The target is a toxin from Cyanophyceae, possibly a single domain of it.

Target sequence: MSKEHRNVKLTLQAEEEFLEIYLYGKENWGKERAELFIIALYERFRLLCNNPEIGRKRDEFYPGCRSWIFENYVIFYQIKDTELEIIGVIHGSKDINLSR

Starting nanobody, numbered sequentially along the chain like the target: QVQLQESGGGLVQPGGSLRLSCAASGRGFIFYTMGWFRQAPGKGREFVASIQPLGSPKDYTDSVKGRFTISRDNAKNTMYLQMNNLKPEDTATYYCARDQDVLRGGPAEDYDHWGQGTQVTVSS

Predicted starting complex, target first:
């Protein structure tokens, strides 16, 4: 049985959160380290694509929502037929608000 | 949500240069792979170049390596294709496109947003 590669898509909220993470990192660590951190996040998404059910079920936030901890962030995502949809990437110290 | 608009095409003599621009509307431009494709009359759409998120890595089809340079200005949500030493075989409609996958570029069918195209004609 061939397992099709899932595309990784971002919601608008996840896009905004990525931008915030990148801008914060640029200001505090410099451009190179900020870019490396975003690349590390992308590699975590690849891991989740290969094993999407390893994330903790979080249906209290979104039907079908799962989460995975990476560094000081929690990745929230949903498994779909042809894609892994990243719903949010939220710092563990912040209140969780997932919409859209 | 994302709309793409190419500009910068035109008529140029062999050996000349053009710079194509692709203006993107919408948020999150910097986190997606962007690509340039071209289509000559009677032919299918051909991959030309792609640029992954954050500006690197870049990829090019063999026939344009060393002559074309893809770049992006994430502050302006704009991608560019600098085309030098143009040849008649570069004549085509050039399209910019955004890959639906944030991790890597792929074939044309992986691209989910396309511009209208800009004509490049190289002739004496």
């Amino acid at each position: 049985m061939s397992k099709e590669h899932r595309n990784v898509k971002l919601t608008l909220q996840a896009e905004e959160e990525f931008l915030e993470i990148y801008l914060y990192g640029k200001e505090n660590w410099g451009k190179e380290r900020a870019e490396l951190f975003i690349i590390a996040l992308y590699e975590r998404f690849r891991l989740l694509c290969n094993n999407p059910e390893i994330g903790r079920k979080r249906d209290e936030f979104y039907p079908g929502c799962r989460s995975w901890i990476f560094e000081n962030y929690v990745i929230f995502y949903q498994i779909k037929d042809t894609e892994l949809e990243i719903i949010g990437v939220i710092h563990g110290s912040k209140d969780i608000n997932l919409s859209r | 949500q994302v709309q793409l608009q190419e500009s910068g095409g035109g008529l140029v003599q062999p050996g000349g240069s053009l710079r194509l621009s692709c203006a993107a509307s919408g948020r999150g431009f910097i986190f997606y792979t962007m690509g340039w494709f071209r289509q000559a009359p009677g032919k299918g759409r051909e991959f030309v170049a792609s640029i992954q998120p954050l500006g690197s890595p870049k990829d090019y089809t063999d026939s344009v390596k060393g002559r074309f340079t893809i770049s992006r200005d994430n502050a302006k949500n704009t991608m560019y294709l600098q085309m030098n030493n143009l040849k008649p075989e570069d004549t085509a409609t050039y399209y910019c496109a955004r890959d639906q996958d944030v991790l890597r570029g792929g074939p044309a069918e992986d691209y989910d947003h396309w511009g209208q195209g800009t004509q490049v004609t190289v002739s004496s």

All structures and outcomes described here are computational predictions from a structural model, likely but not verified by experiment.

## Round 1: R27H

Problem: What happens when R27H replaces a long, positively charged side chain in the binder's CDR1 with a compact ring?

Solution: The design ranks about the same, and the starting nanobody remains the baseline. Arg27 forms a salt bridge with the target's Glu16. His27 gives that up but rests against the target's Leu12, Glu15 and Glu16, so the added packing may offset the lost charge pair.

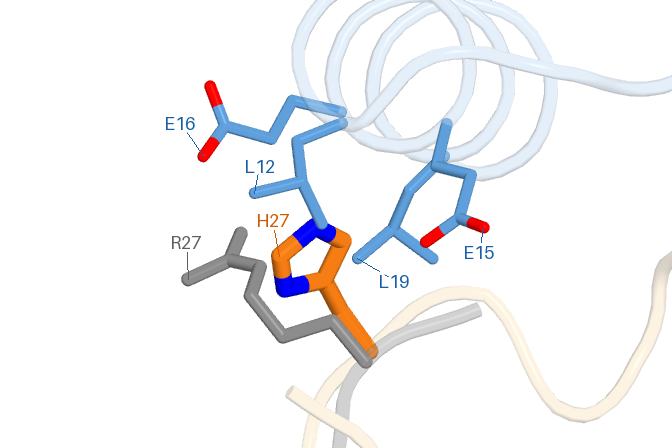
R27H beside the target's Leu12, Glu15, Glu16 and Leu19, with the old side chain in gray, the new one in orange and target residues in blue. The close-ups each come from a single predicted structure, whose polar contacts are dashed; a bond that most other predictions lack is treated as absent in the text.

## Round 2: Y32F+D101G

Problem: Y32F+D101G removes a hydroxyl from CDR1 and a whole side chain from CDR3. How does the binder fare?

Solution: It ranks worse, and both mutations are dropped. In the baseline, Tyr32 lies against the target's Glu15 and hydrogen-bonds to it, while Asp101 touches the target's Asn7. The model cannot place the variant reliably. Phenylalanine lacks the hydrogen-bonding group and glycine may loosen the loop, but either could be responsible.

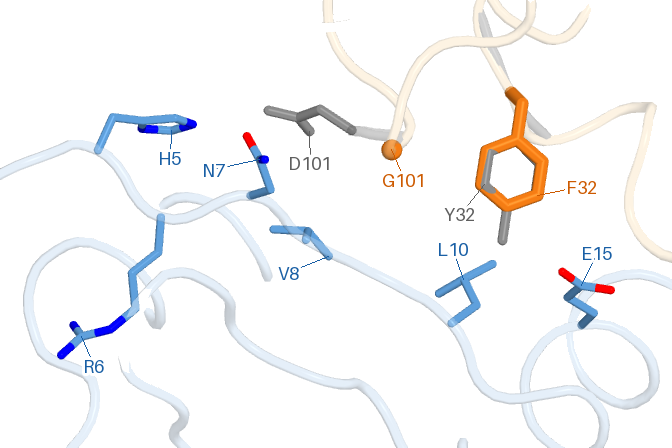
Y32F+D101G laid onto the baseline pose, near the target's Asn7, Val8, Leu10 and Glu15.

## Round 3: Y32R

Problem: Can a positive charge stand in for the CDR1 tyrosine, as in Y32R?

Solution: The predicted effect is negative. Arginine could in principle pair with the target's Glu15, the partner of Tyr32, yet no dependable binding pose emerges. A complementary charge seems a poor substitute for a rigid ring that holds its hydrogen-bond donor in place.

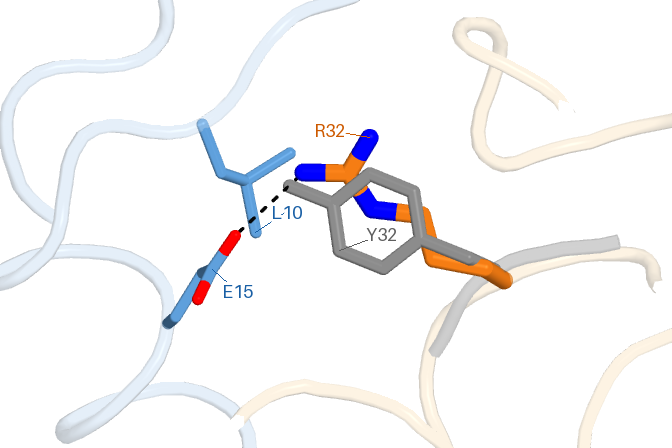
Y32R with the target's Leu10 and Glu15.

## Round 4: Y32F+D112Q

Problem: Y32F+D112Q combines the loss of the CDR1 hydroxyl with the loss of a negative charge in CDR3. What follows?

Solution: This pair ranks worse than the baseline, with an uncertain pose. The binder's Asp112 only grazes the target's Lys9, whereas Tyr32 makes a hydrogen bond to the target's Glu15. Suspicion falls on Y32F, which is shared with round 2, although neither round tests it alone.

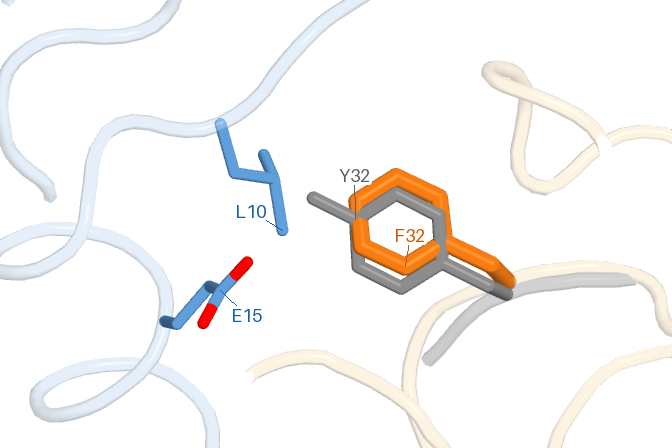
Y32F laid onto the baseline pose, beside the target's Leu10 and Glu15.

## Round 5: V102I

Problem: Does one extra carbon in CDR3, from V102I, make a difference?

Solution: The ranking is essentially unchanged, so valine stays. Both residues form a backbone-to-backbone hydrogen bond with Val8 on a target strand, and both nestle against the target's Val8 and Leu10. Isoleucine also reaches the target's helical Tyr42 and Phe45. The site accepts either branched hydrophobic residue, with no evident reward for the longer reach.

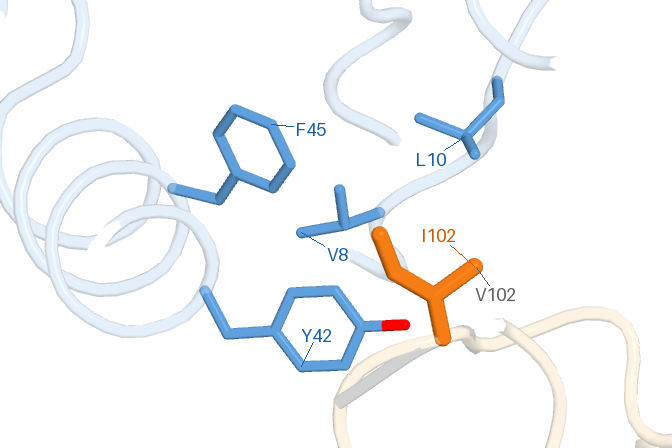
V102I among the target's Val8, Leu10, Tyr42 and Phe45.

## Round 6: Y32Q

Problem: Y32Q puts a neutral, polar side chain in CDR1. How does it compare with tyrosine?

Solution: Glutamine ranks worse, and the model finds no convincing placement for the binder. An amide could donate a hydrogen bond to the target's Glu15, as Tyr32 does. Being able to donate is apparently insufficient without the ring's reach and flat packing surface.

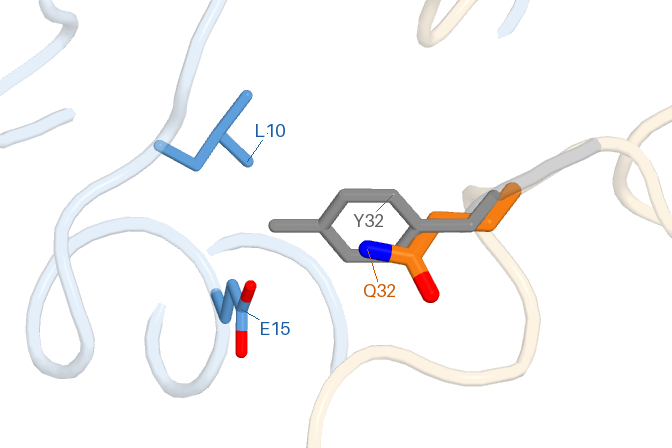
Y32Q near the target's Leu10 and Glu15.

## Round 7: L103K+D112Y

Problem: What comes of L103K+D112Y, which makes CDR3 more positive and gives it another aromatic ring?

Solution: The pair has a negative predicted effect and leaves the pose unresolved. The binder's Leu103 sits among the target's Val8, Tyr42 and Arg46, so lysine would bring a charge into a largely hydrophobic spot beside another positive charge. That is a plausible cause, but tyrosine replacing Asp112, at the fringe near the target's Lys9, may also contribute.

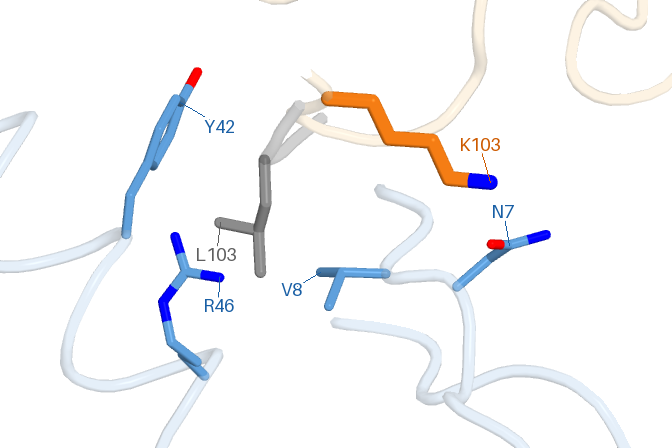
L103K laid onto the baseline pose, with the target's Asn7, Val8, Tyr42 and Arg46.

## Round 8: Q100S

Problem: How does the binder respond when Q100S shortens a polar side chain in CDR3?

Solution: The predicted effect is neutral, and the mutation is not kept. Gln100 lies along the target's Asn7 and Lys9, while serine merely brushes its Val8 and Lys9. The glutamine's packing appears to contribute little in this baseline.

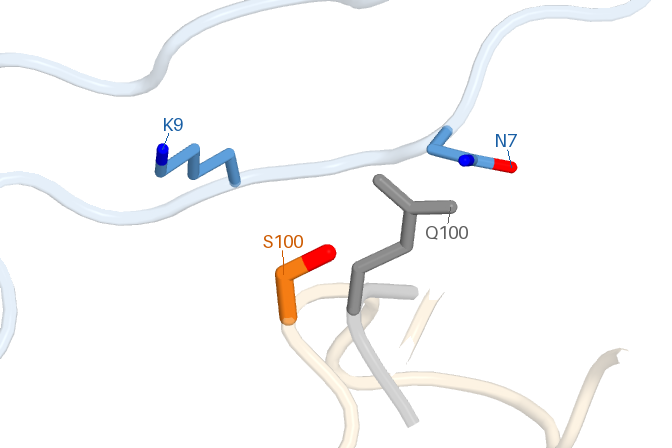
Q100S beside the target's Asn7 and Lys9.

## Round 9: Y32I

Problem: Y32I offers a branched hydrophobic side chain in CDR1. What is the result?

Solution: The variant ranks worse and has no trustworthy pose. Isoleucine is shorter than tyrosine and cannot hydrogen-bond through its side chain, so it probably leaves the carboxylate of the target's Glu15 without this partner.

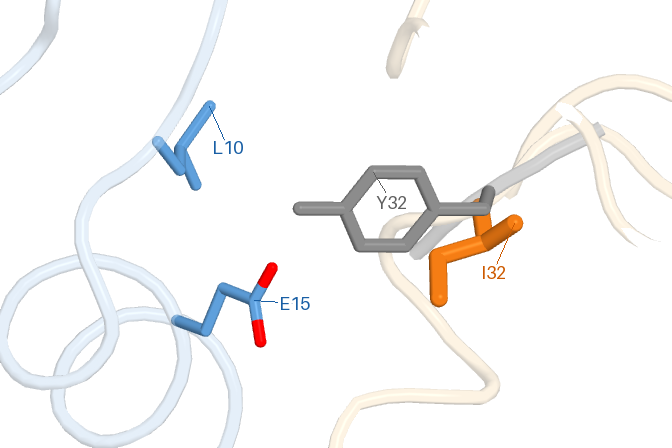
Y32I with the target's Leu10 and Glu15.

## Round 10: L54R

Problem: What does L54R do by placing a positive charge in CDR2?

Solution: Its predicted effect is negative. Leu54 leans on Glu35 and Ile38 in a target helix, and with arginine the model no longer settles on a pose. Although the glutamate offers an opposite charge, this patch seems to prefer a nonpolar partner for its isoleucine.

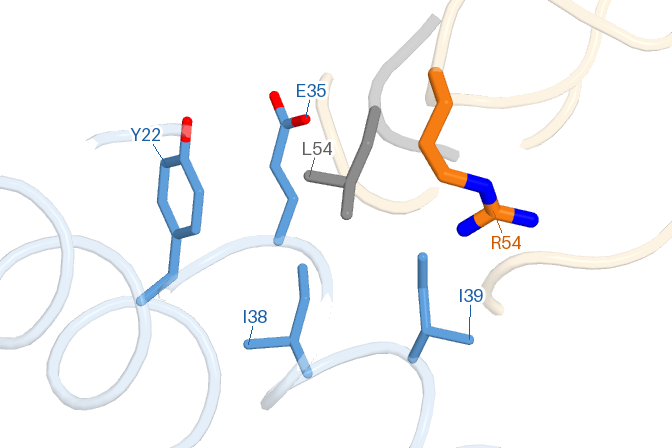
L54R near the target's Tyr22, Glu35, Ile38 and Ile39.

## Round 11: Y32L

Problem: Leucine branches farther from the backbone than isoleucine. How does Y32L fare in CDR1?

Solution: It too ranks worse, with no reliable placement. Leucine cannot reproduce the hydrogen bond from Tyr32 to the target's Glu15. Taken together, the charged, polar and hydrophobic replacements suggest that this position needs both the ring and its hydroxyl.

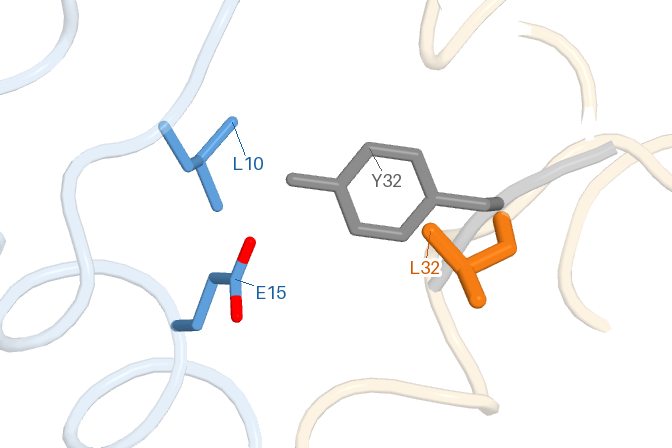
Y32L beside the target's Leu10 and Glu15.

## Round 12: G28Y

Problem: G28Y swaps the smallest residue for a large aromatic one in CDR1. What does the model make of it?

Solution: The design ranks better and becomes the new baseline. Gly28 hardly reaches the target's Glu15. Tyr28 covers Glu15, Glu16 and Leu19 on that helix and hydrogen-bonds to Glu16, so it probably gains by occupying unused surface that is partly oily and partly acidic. The binder's Arg27 also picks up contact with the target's Leu19, and its Val102 with the target's Tyr42.

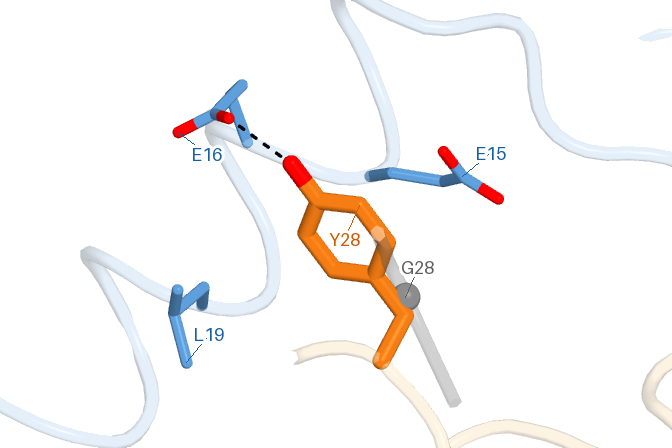
G28Y with the target's Glu15, Glu16 and Leu19.

## Round 13: D101M

Problem: With Tyr28 in place, what happens when D101M trades a short acid in CDR3 for a flexible, nonpolar chain?

Solution: The predicted effect is positive, and Met101 joins the baseline. Asp101 touches the target's Asn7 and hydrogen-bonds to the backbone of its Val8. Methionine loses that bond but stretches across the target's Asn7, Val8, Lys9 and Glu83, plausibly a better fit than an acid near that glutamate.

Neighboring binder residues gain hydrogen bonds as well: Gln100 to the target's Lys9, the Leu103 backbone to its Asn7, and Arg104 to the backbone of its His5. The whole loop seems to sit more snugly.

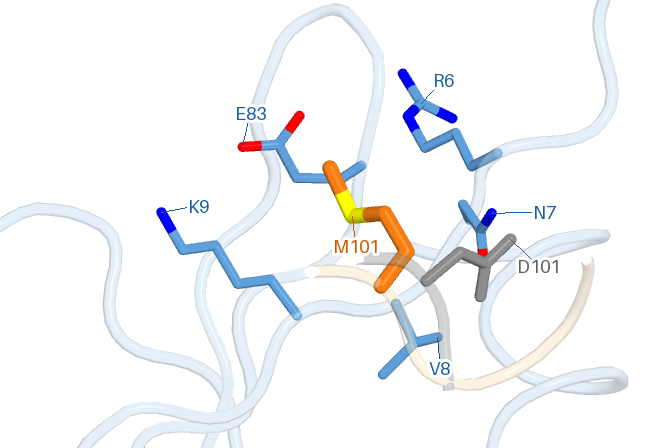
D101M alongside the target's Asn7, Val8, Lys9 and Glu83.

## Round 14: I30R+L54F

Problem: I30R+L54F adds a charge to CDR1 and a ring to CDR2. How does the combination compare?

Solution: It ranks better, and both mutations are carried forward. The binder's Arg30 rests on the target's Tyr22, as Ile30 does. Phe54 meets the target's Glu35, Ile38 and Ile39, as Leu54 does in the preceding baseline. These unchanged partners do not explain the gain. Arginine can stack on aromatic rings and phenylalanine offers a broader surface, but neither mutation can be credited separately.

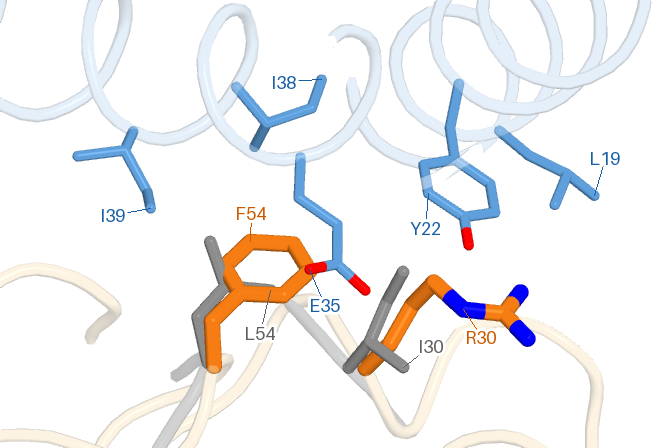
I30R+L54F with the target's Tyr22, Glu35, Ile38 and Ile39.

## Round 15: F31N

Problem: What is the effect of F31N, which replaces a CDR1 ring with a small amide?

Solution: The design ranks far worse, and the model cannot dock it with any certainty. Phe31 fits among the target's Phe18, Leu19, Tyr22 and Ile38, while its backbone hydrogen-bonds to the target's Tyr42. Asparagine is probably too small and polar for this hydrophobic cluster, which marks Phe31 as a likely anchor.

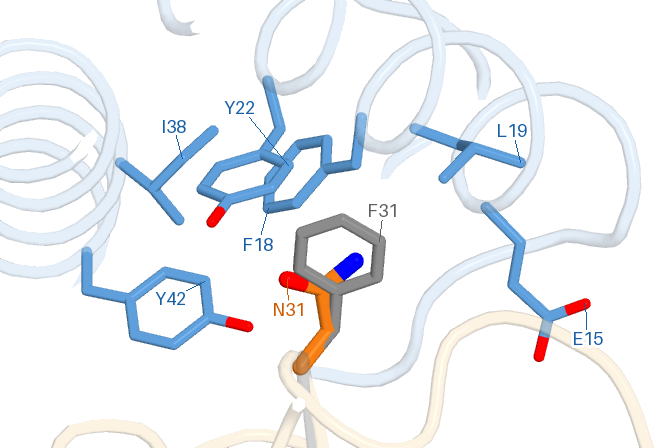
F31N laid onto the baseline pose, among the target's Phe18, Leu19, Tyr22, Ile38 and Tyr42.

## Round 16: M101D+D110N

Problem: M101D+D110N restores one aspartate in CDR3 and neutralizes another. Where does that leave the binder?

Solution: The predicted effect is strongly negative. Asp101 regains its hydrogen bond to the backbone of the target's Val8 and forms a salt bridge with the target's Arg46, but lacks methionine's contact with Lys9 and Glu83. The binder's Gln100 loses its bond to the target's Lys9, and Leu103 loses its hold on the target's Asn7 and Val8.

Binder position 110 makes no lasting target contact in either form. Round 13 points to the loss of methionine as a cause, though D110N could act indirectly. A new salt bridge does not guarantee a better design.

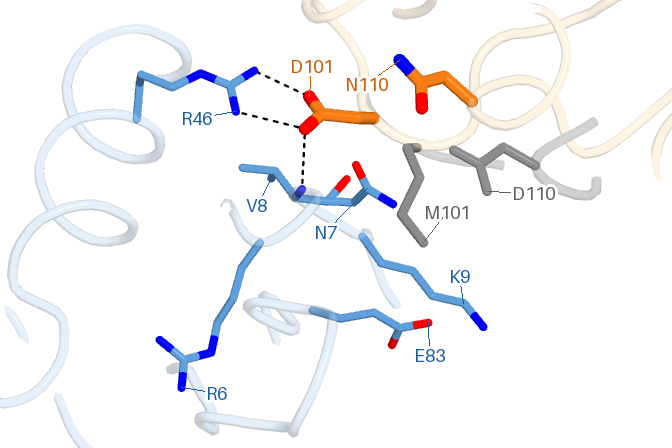
M101D+D110N with the target's Asn7, Val8, Lys9, Arg46 and Glu83.

## Round 17: R104G

Problem: R104G removes a long, charged side chain from CDR3. Does the ranking move?

Solution: It stays about level, and the baseline keeps arginine. Arg104 lies against His5 in a target loop and hydrogen-bonds to the backbone of His5 and Arg6. Glycine retains only the bond from its own backbone to the target's Asn7. The binder's Leu103 also loses packing with the target's Phe45 and a backbone bond to its Arg46. The contacts do not explain why this costs so little, though bonds to a possibly mobile chain end may be worth less than they appear.

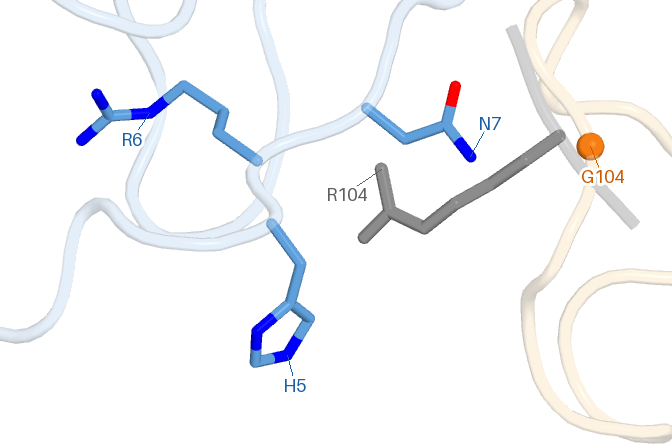
R104G beside the target's His5, Arg6 and Asn7.

## Round 18: Y28K

Problem: How does a flexible, positive side chain compare with the CDR1 ring in Y28K?

Solution: Lysine ranks worse, so Tyr28 stays. Lys28 forms salt bridges with the target's Glu15 and Glu16 and still lies against Glu15, but it gives up tyrosine's contact with the target's Leu19. The binder's Arg27 meanwhile loses its own bridge to Glu16. The lysine may partly be displacing an existing charge pair while sacrificing hydrophobic cover.

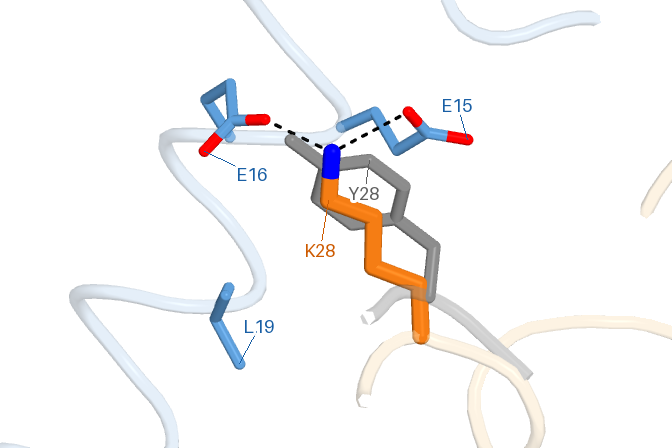
Y28K with the target's Glu15, Glu16 and Leu19.

## Round 19: F54I

Problem: What happens when F54I makes the CDR2 side chain smaller but keeps it hydrophobic?

Solution: There is no clear change in rank, and Phe54 is retained. Of phenylalanine's target partners, Glu35, Ile38 and Ile39, isoleucine keeps only Ile39. The binder's Tyr32 also stops packing against the target's Glu15. Read alongside L54R, this suggests that nonpolar character matters more here than an aromatic ring.

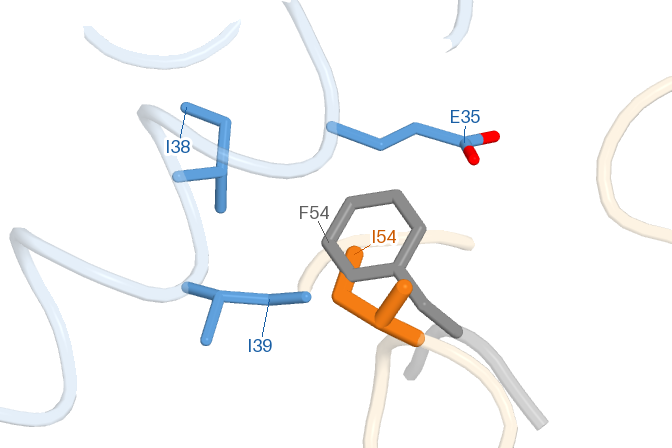
F54I near the target's Glu35, Ile38 and Ile39.

## The final design

The best design carries G28Y+I30R+L54F+D101M. It ranks far better than the starting nanobody, and its interface is predicted with confidence.

Final sequence: QVQLQESGGGLVQPGGSLRLSCAASGRYFRFYTMGWFRQAPGKGREFVASIQPFGSPKDYTDSVKGRFTISRDNAKNTMYLQMNNLKPEDTATYYCARDQMVLRGGPAEDYDHWGQGTQVTVSS

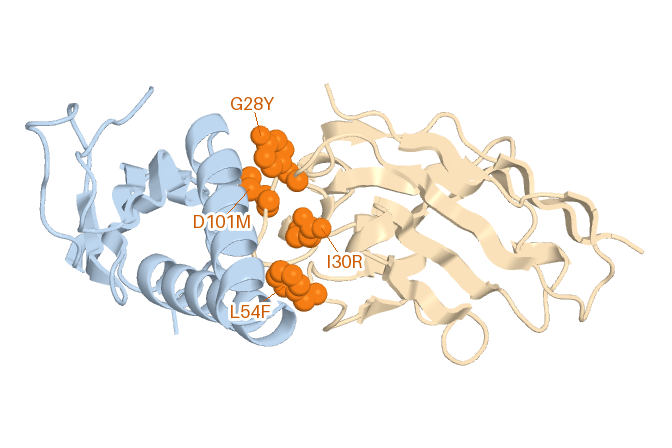
The whole final complex, with the target in pale blue, the binder in pale orange and the side chains that differ from the start as orange spheres.

## What the predictions favor

Against the target's helices, the predictions favor aromatic residues in CDR1. The binder's Phe31 fills the cluster formed by the target's Phe18, Leu19, Tyr22 and Ile38. Tyr28 and Tyr32 combine packing with hydrogen bonds to the target's Glu16 and Glu15, respectively, and the binder's Arg27 and Arg98 add salt bridges to those same acids. In CDR2, position 54 suits a hydrophobic residue facing the target's Ile38 and Ile39. Arg30, against the target's Tyr22, is favored together with Phe54 but is untested alone.

Along the target's strand from Asn7 to Leu10, the model prefers backbone hydrogen bonds supported by nonpolar CDR3 side chains. These are methionine at binder position 101, valine or isoleucine at 102, and probably leucine at 103, which also reaches the target's Tyr42, Phe45 and Arg46. Binder positions 27, 100 and 104 each tolerate the smaller residue tried.

The predictions argue against replacing the binder's Tyr32, making position 31 small and polar, or placing lysine at 28, arginine at 54 or aspartate at 101. On this target, a charge that looks complementary is generally predicted to do less than a side chain that fits the surface.